Side-chain edits in a nanobody against a bacterial Suppressor of fused domain protein

The target was a bacterial Suppressor of fused domain protein with this sequence: MSYEEFIKKLGEEEDWAPGWEAIDEVFDELYPNQTPEHFGTNMLKRAIFGGDQYIDGYSVYSSPNGYKHIVTYGMTQLYAEKDSFGGDWSKWGYEMTMKLSAANTDDCMWAIDVLSNLARYTYTTERYFEPYQLIGNKGEPIKGGSDTAITALLTVSDTEAHGIDTVYGRTDFIQLVGITQPEYEMLKSDISKAQEFVEKLREKYPNLETDTDRTESILF

The starting binder was this nanobody (VHH): QWQLVESGGGLVQAGGSLRLSCTASGFTLSDFSMGWYRQTAGNEREWVAFIYLGGVTDYADSVEGRFTISRDNAKNTVYLQMNSLKPEDTAVYYCAANGFDLDEGEFEMYWGQGTPVTVSS

Modelled complex:
Amino acid sequence: MSYEEFIKKLGEEEDWAPGWEAIDEVFDELYPNQTPEHFGTNMLKRAIFGGDQYIDGYSVYSSPNGYKHIVTYGMTQLYAEKDSFGGDWSKWGYEMTMKLSAANTDDCMWAIDVLSNLARYTYTTERYFEPYQLIGNKGEPIKGGSDTAITALLTVSDTEAHGIDTVYGRTDFIQLVGITQPEYEMLKSDISKAQEFVEKLREKYPNLETDTDRTESILF
Amino acid sequence: QWQLVESGGGLVQAGGSLRLSCTASGFTLSDFSMGWYRQTAGNEREWVAFIYLGGVTDYADSVEGRFTISRDNAKNTVYLQMNSLKPEDTAVYYCAANGFDLDEGEFEMYWGQGTPVTVSS
Repeated sequence: MSYEEFIKKLGEEEDWAPGWEAIDEVFDELYPNQTPEHFGTNMLKRAIFGGDQYIDGYSVYSSPNGYKHIVTYGMTQLYAEKDSFGGDWSKWGYEMTMKLSAANTDDCMWAIDVLSNLARYTYTTERYFEPYQLIGNKGEPIKGGSDTAITALLTVSDTEAHGIDTVYGRTDFIQLVGITQPEYEMLKSDISKAQEFVEKLREKYPNLETDTDRTESILF
Repeated sequence: QWQLVESGGGLVQAGGSLRLSCTASGFTLSDFSMGWYRQTAGNEREWVAFIYLGGVTDYADSVEGRFTISRDNAKNTVYLQMNSLKPEDTAVYYCAANGFDLDEGEFEMYWGQGTPVTVSS
């Protein structure tokens, strides 16, 4: 789309959301004929309290492979914004995802809270995530309200949601993968093991879905 | 400097009720998921109830149907309504927030000081 076409469309469509539509395009291709559950943030609450919900929404898709696939809407430029046209990267350059071995969307709410916190971190510190980075919780369960052995996260490129070019630049998808404390400590001591760890984990969880019932660690 | 301060604990007879409160200062509770935990002497702290940002609640099996977690964002406070109390509910009850430490770039649990609850038979 040319700049002239972009500006013309801005003037003709009040509610045009090209970044949002790009995310939907990726996930509609993965999960055709599915309407996901969607959670919007309270825009008025953000304005009133001064604390920001930097994510505007979350969609939860149900994979035919038996997991929920969560995607954020808000790390990239979602809406019509004249000054954002033609960049190399749409804002932070990615949306975040998680895949959960969960029976329903209510069981995914902890992950939505995790993603909300990571978005706040990036927006407030200007530090963004790349594949093969670690995020710990000091040995405590990453899922609030549980005794899960999953205490940390490893970032990867989403195994299924591939990047897309938008009018604002590239949007990639960074998946957060739940890991145990011994796995976190192994990878923290030697991050060069991350690719082999992921290959081994995919033998049990081909798309790196997080199973909060997992207690066995992959150590080498 | 932030704080979580619990109140409302005390001595109650079995079958009775208590309402615990947890008030935050120095941060905004509506930005965080909040939980209640409890600990008996010589045991690990156990999860009791949790309320997520979207208002969805979850409970440990031992308290489901008897306890209710809620929040009042205008008062920066989370509550635990405890009904049909049993002697095994005797513990120190802690309010907690799971937040992200911007300096360390990691999650961390932020705990209150605790409020003791004793349920007599």

The site combined a target helix, carrying Met109, Asp113, Asn117 and Tyr121, with a strand and loop running from Ile135 to Gly145. The binder's second complementarity-determining region (CDR2) met one end of the helix and the loop's glycines, while CDR3 lay across the helix and the strand. Residues are numbered sequentially along each chain, not by an antibody scheme. All structures and binding outcomes here came from computation rather than experiment.

Round 1 changed binder aspartate 31 to phenylalanine, and the variant ranked better than the start. In CDR1, Asp31 had only grazed target Gly51 and Arg120. The new ring rested against Arg120, and the backbone of binder Phe100 gained a hydrogen bond to target Asn117. An arginine offers a flat group and a hydrocarbon stem as well as a charge, which may explain why a ring suited it. The edit was kept.

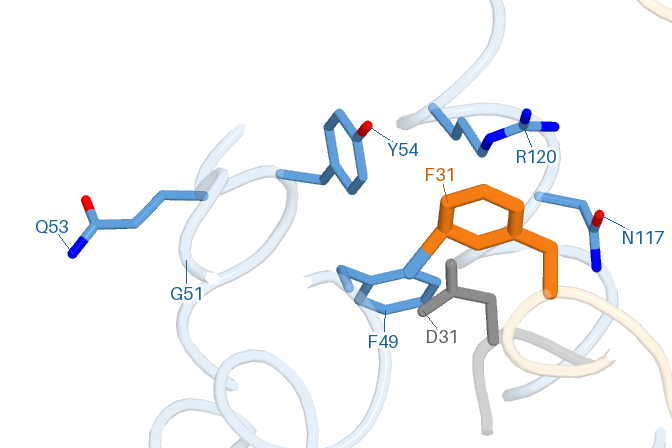
Binder aspartate 31 (gray) to phenylalanine (orange), with target residues including Gly51, Asn117 and Arg120 in blue. Dashes in these pictures mark polar contacts in a single prediction; some don't hold up in repeat predictions, and the text doesn't count them.

In round 2, binder tyrosine 52 to isoleucine was predicted to destabilize the complex severely relative to the best design so far. This CDR2 tyrosine had lain against target Met109, Trp110 and Asp113 while hydrogen bonding to the backbone of Gly144. The variant could not be placed reliably, so its contacts were unknown. A short, branched side chain without a hydroxyl probably could not bridge helix and loop. Tyr52 stayed.

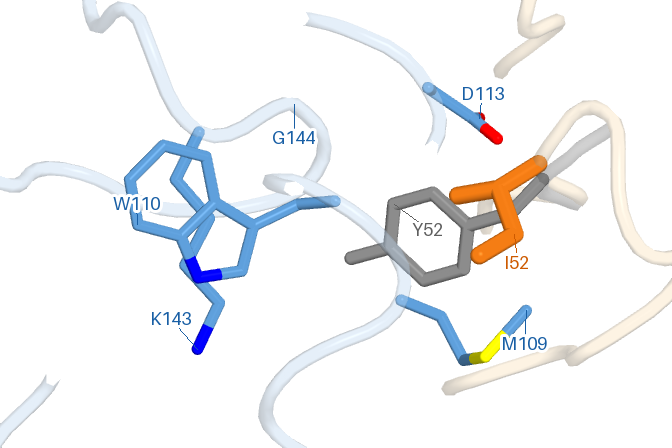
Binder tyrosine 52 to isoleucine, laid onto the earlier design's pose beside target Met109, Trp110, Asp113 and Gly144.

Round 3 took binder asparagine 98 to phenylalanine, which ranked far worse. This CDR3 position exchanged a hydrogen bond with target Asn137 for packing against target Ile142. The ring was perhaps too bulky and nonpolar for a spot bordered by polar groups, and it was discarded.

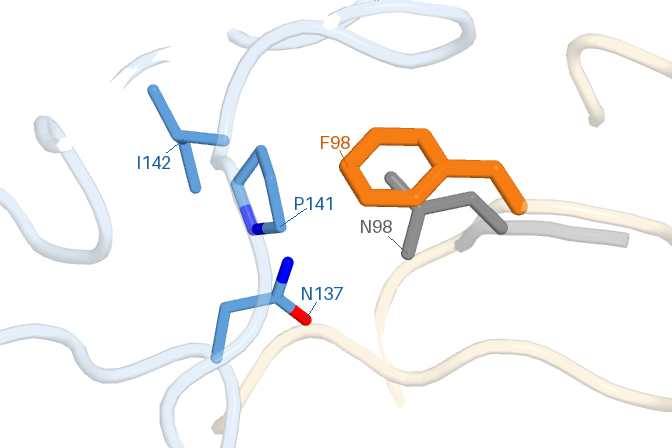
Binder asparagine 98 to phenylalanine, with target Asn137, Pro141 and Ile142.

The edit in round 4, binder aspartate 58 to asparagine, was expected to enhance affinity. Asp58 in CDR2 had made no lasting contact, whereas Asn58 hydrogen bonded to the backbone of target Gly145. An amide can donate a hydrogen bond to a backbone carbonyl and a carboxylate cannot, a likely reason for the gain. Asn58 was carried forward.

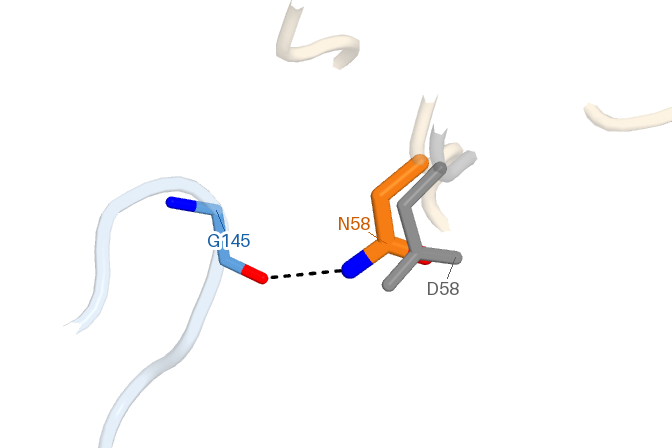
Binder aspartate 58 to asparagine, with target Gly145.

Round 5 paired binder leucine 53 to arginine with glycine 54 to serine, and the ranking stayed about the same. In CDR2, Arg53 preserved the packing and backbone hydrogen bond to target Asp113, trading contact with target Phe49 for a hydrogen bond to Ser116. Binder Ser54 met target Met109, but binder Phe100 lost its backbone bond to target Asn117. Gains and losses may have cancelled, and neither edit was kept.

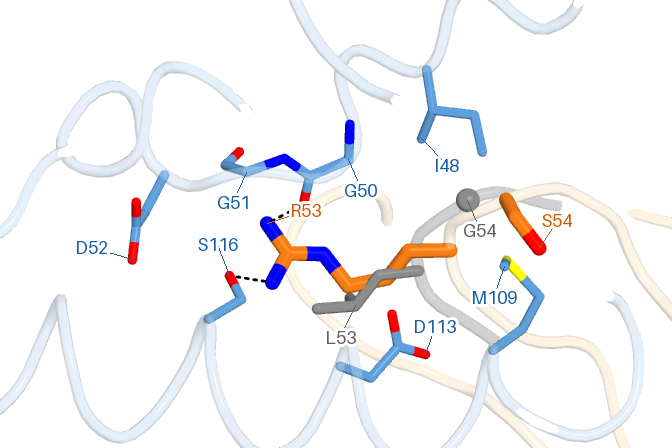
Binder leucine 53 to arginine and glycine 54 to serine, near target Met109, Asp113 and Ser116.

In round 6, binder leucine 29 to phenylalanine and glutamate 108 to valine were together predicted to stabilize the complex. Position 29 in CDR1 had no persistent target contact before or after. In CDR3, Val108 retained a backbone hydrogen bond to target Asn137 and replaced a salt bridge to target Lys138 with packing on that residue. Exposed salt bridges often contribute little, but the contacts did not establish which edit helped. Both were retained.

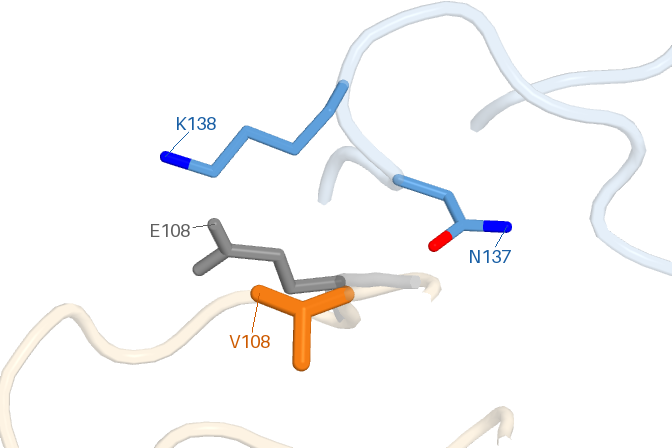
Binder glutamate 108 to valine, with target Asn137 and Lys138.

Round 7 changed binder phenylalanine 107 to tyrosine, which ranked worse than the best design so far. This CDR3 ring had nestled among target Val114, Asn117, Leu118, Ile135, Asn137 and Ile142, with a backbone hydrogen bond to Gly136. Tyrosine added a hydrogen bond to Asn117 but lost Leu118. Binder Phe100 also parted from target Ile135, and binder Val108 from target Asn137 and Lys138. The largely hydrophobic pocket apparently accepted a hydroxyl only at a cost to nearby contacts, and Phe107 remained.

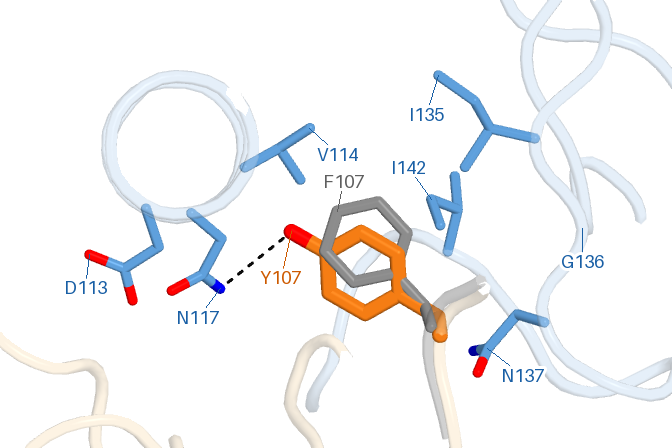
Binder phenylalanine 107 to tyrosine, among target Val114, Asn117, Ile135 and Ile142.

Round 8 combined binder valine 56 to isoleucine with phenylalanine 107 to serine, a pair expected to reduce affinity. In CDR2, Ile56 touched target Met109 just as valine had. Ser107 held on to target Gly136 and Asn137 but gave up the rest of the pocket. New hydrogen bonds from binder Tyr37 and Trp111 to the target loop did not compensate. The vacated pocket was the likelier cause, although the edits were not separated. Both were dropped.

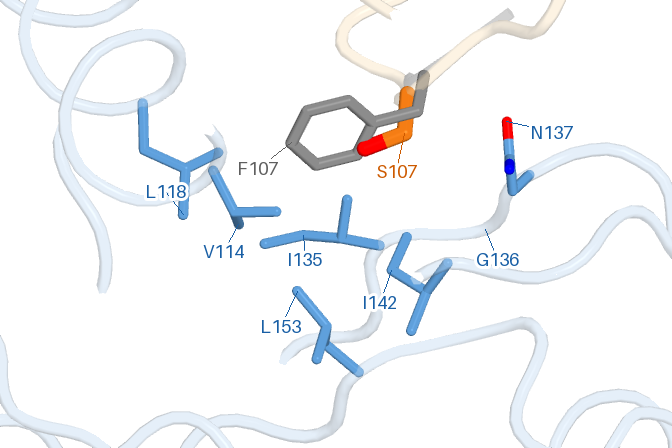
Binder phenylalanine 107 to serine, with target Val114, Leu118, Ile135, Gly136 and Ile142.

In round 9, binder leucine 53 to asparagine ranked worse. Leucine had leaned on target Phe49 and Asp113 and bonded to Asp113 through its backbone, while asparagine made only a hydrogen bond to Asp113. Since the arginine of round 5 had also preserved the packing and backbone bond at Asp113, these probably mattered more than hydrophobicity itself. Leu53 was kept.

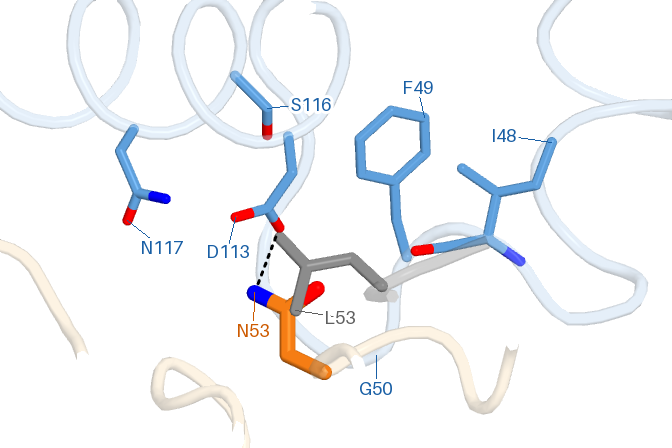
Binder leucine 53 to asparagine, near target Phe49, Asp113 and Ser116.

Round 10 introduced binder phenylalanine 31 to tyrosine and phenylalanine 50 to leucine, which were predicted to destabilize the complex. Tyr31 still rested on target Arg120, but Leu50 in CDR2 covered only target Gly144, where the ring had also covered Gly145. Binder Ser33 and Tyr52 lost their hydrogen bonds to target Asp113 and Gly144, respectively, and binder Trp47 left target Ser146. A flat ring may fit the glycine loop better, though neither edit was tested alone. Neither was adopted.

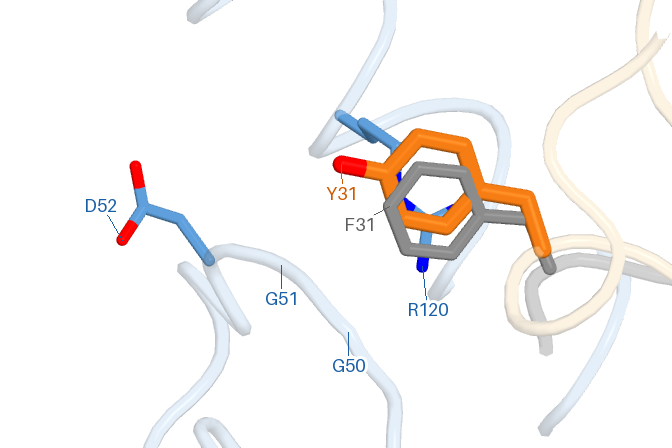
Binder phenylalanine 31 to tyrosine, with target Gly50, Gly51, Asp52 and Arg120.

In round 11, binder phenylalanine 100 to isoleucine and glutamate 106 to arginine, both in CDR3, were expected to reduce affinity sharply. Ile100 reached target Asn117 and Tyr121 but no longer Leu118 or Ile135. Arg106 gave up contact with target Gly136 and a hydrogen bond to Tyr184, lying instead against target Lys138 and near Lys188. Lost packing and repulsion between positive charges could both have contributed. The pair was rejected.

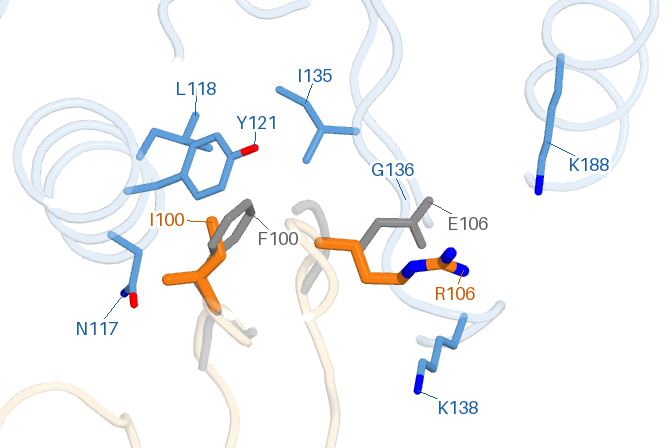
Binder phenylalanine 100 to isoleucine and glutamate 106 to arginine, with target Leu118, Tyr121, Lys138 and Lys188.

Round 12 changed binder threonine 28 to serine, glycine 54 to leucine and threonine 57 to alanine, and the variant ranked better. Ser28 in CDR1 merely brushed target Arg120, and position 57 in CDR2 still made no consistent contact. Leu54 reached target Phe39, Leu44, Met109 and Ile112, whereas glycine had hardly met the target. Binder Phe31 gained contact with target Ser116 and binder Val56 with target Asp106, while binder Met109 drew back from target Glu140. Covering the hydrophobic patch was one possible explanation, but this round could not assign credit. All three edits were carried forward.

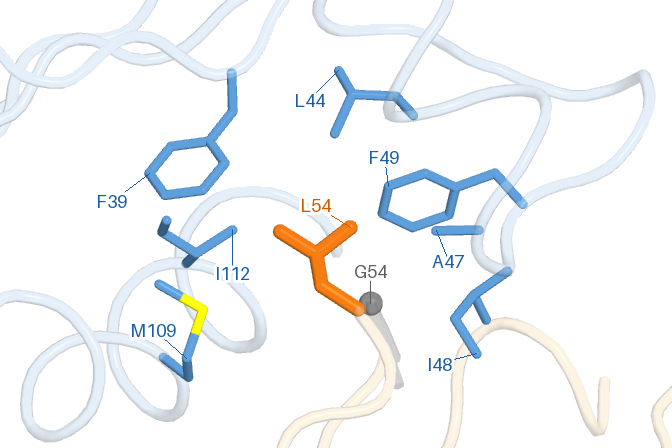
Binder glycine 54 to leucine, with target Phe39, Leu44, Met109 and Ile112.

In round 13, binder asparagine 98 to glutamine and methionine 109 to lysine left predicted affinity essentially unchanged. Gln98 hydrogen bonded to the backbone of target Ile142 instead of to Asn137. In CDR3, Lys109 turned a faint contact with target Glu140 into a salt bridge. Taken with round 3, this suggested that position 98 suited an amide without requiring one particular partner, unless the salt bridge masked a loss. Neither edit was kept.

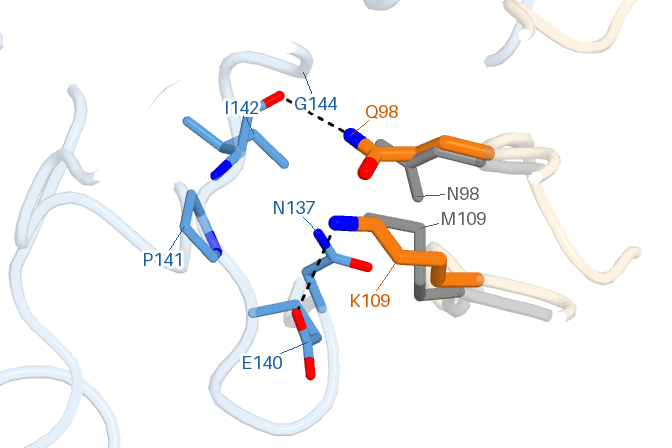
Binder asparagine 98 to glutamine and methionine 109 to lysine, with target Asn137, Glu140 and Ile142.

Round 14 took binder leucine 54 to serine, which ranked about level with the best design so far. Serine surrendered the hydrophobic packing and only skimmed target Ile48, Phe49, Met109 and Asp113. The contacts did not explain this tolerance, which cast doubt on leucine's packing as the source of the gain in round 12. Leu54 stayed.

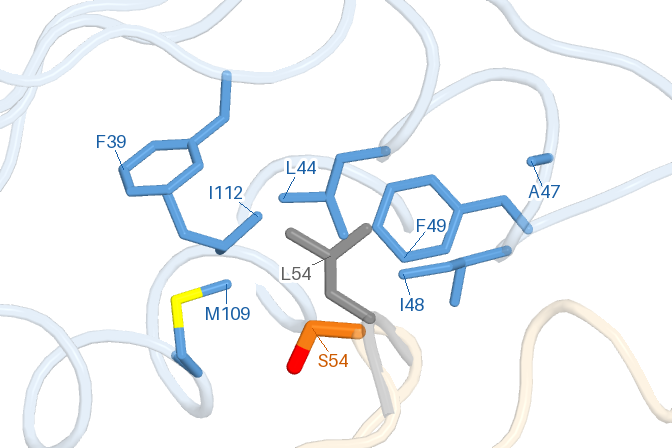
Binder leucine 54 to serine, with target Phe39, Leu44, Ile48, Phe49 and Met109.

The best design overall, from round 12, ranked far better than the start and had a confidently predicted interface. It carried Ser28, Phe29, Phe31, Leu54, Ala57, Asn58 and Val108: QWQLVESGGGLVQAGGSLRLSCTASGFSFSFFSMGWYRQTAGNEREWVAFIYLLGVANYADSVEGRFTISRDNAKNTVYLQMNSLKPEDTAVYYCAANGFDLDEGEFVMYWGQGTPVTVSS

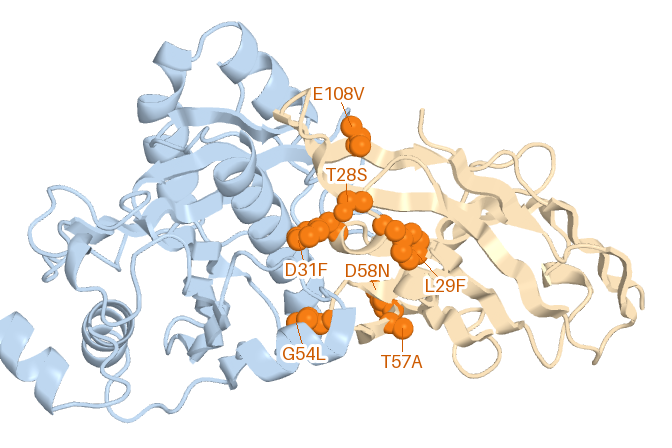
The final complex, with the target pale blue, the binder pale orange and side chains that differ from the start as orange spheres.

Against this target, the predictions favored an aromatic core: binder Tyr52 bridging helix and loop, Phe107 in the hydrophobic pocket, and Phe31 against target Arg120. Paired edits gave less direct support to binder Phe50, Phe100 and Glu106. Around that core, they favored amides at binder positions 58 and 98 and a side chain at 53 able to pack on target Asp113, while position 54 accepted leucine or serine. They argued against replacing the core rings with smaller side chains, adding a hydroxyl at 107, placing a ring at 98 or asparagine at 53, and probably against a positive charge at 106 near the target's lysines.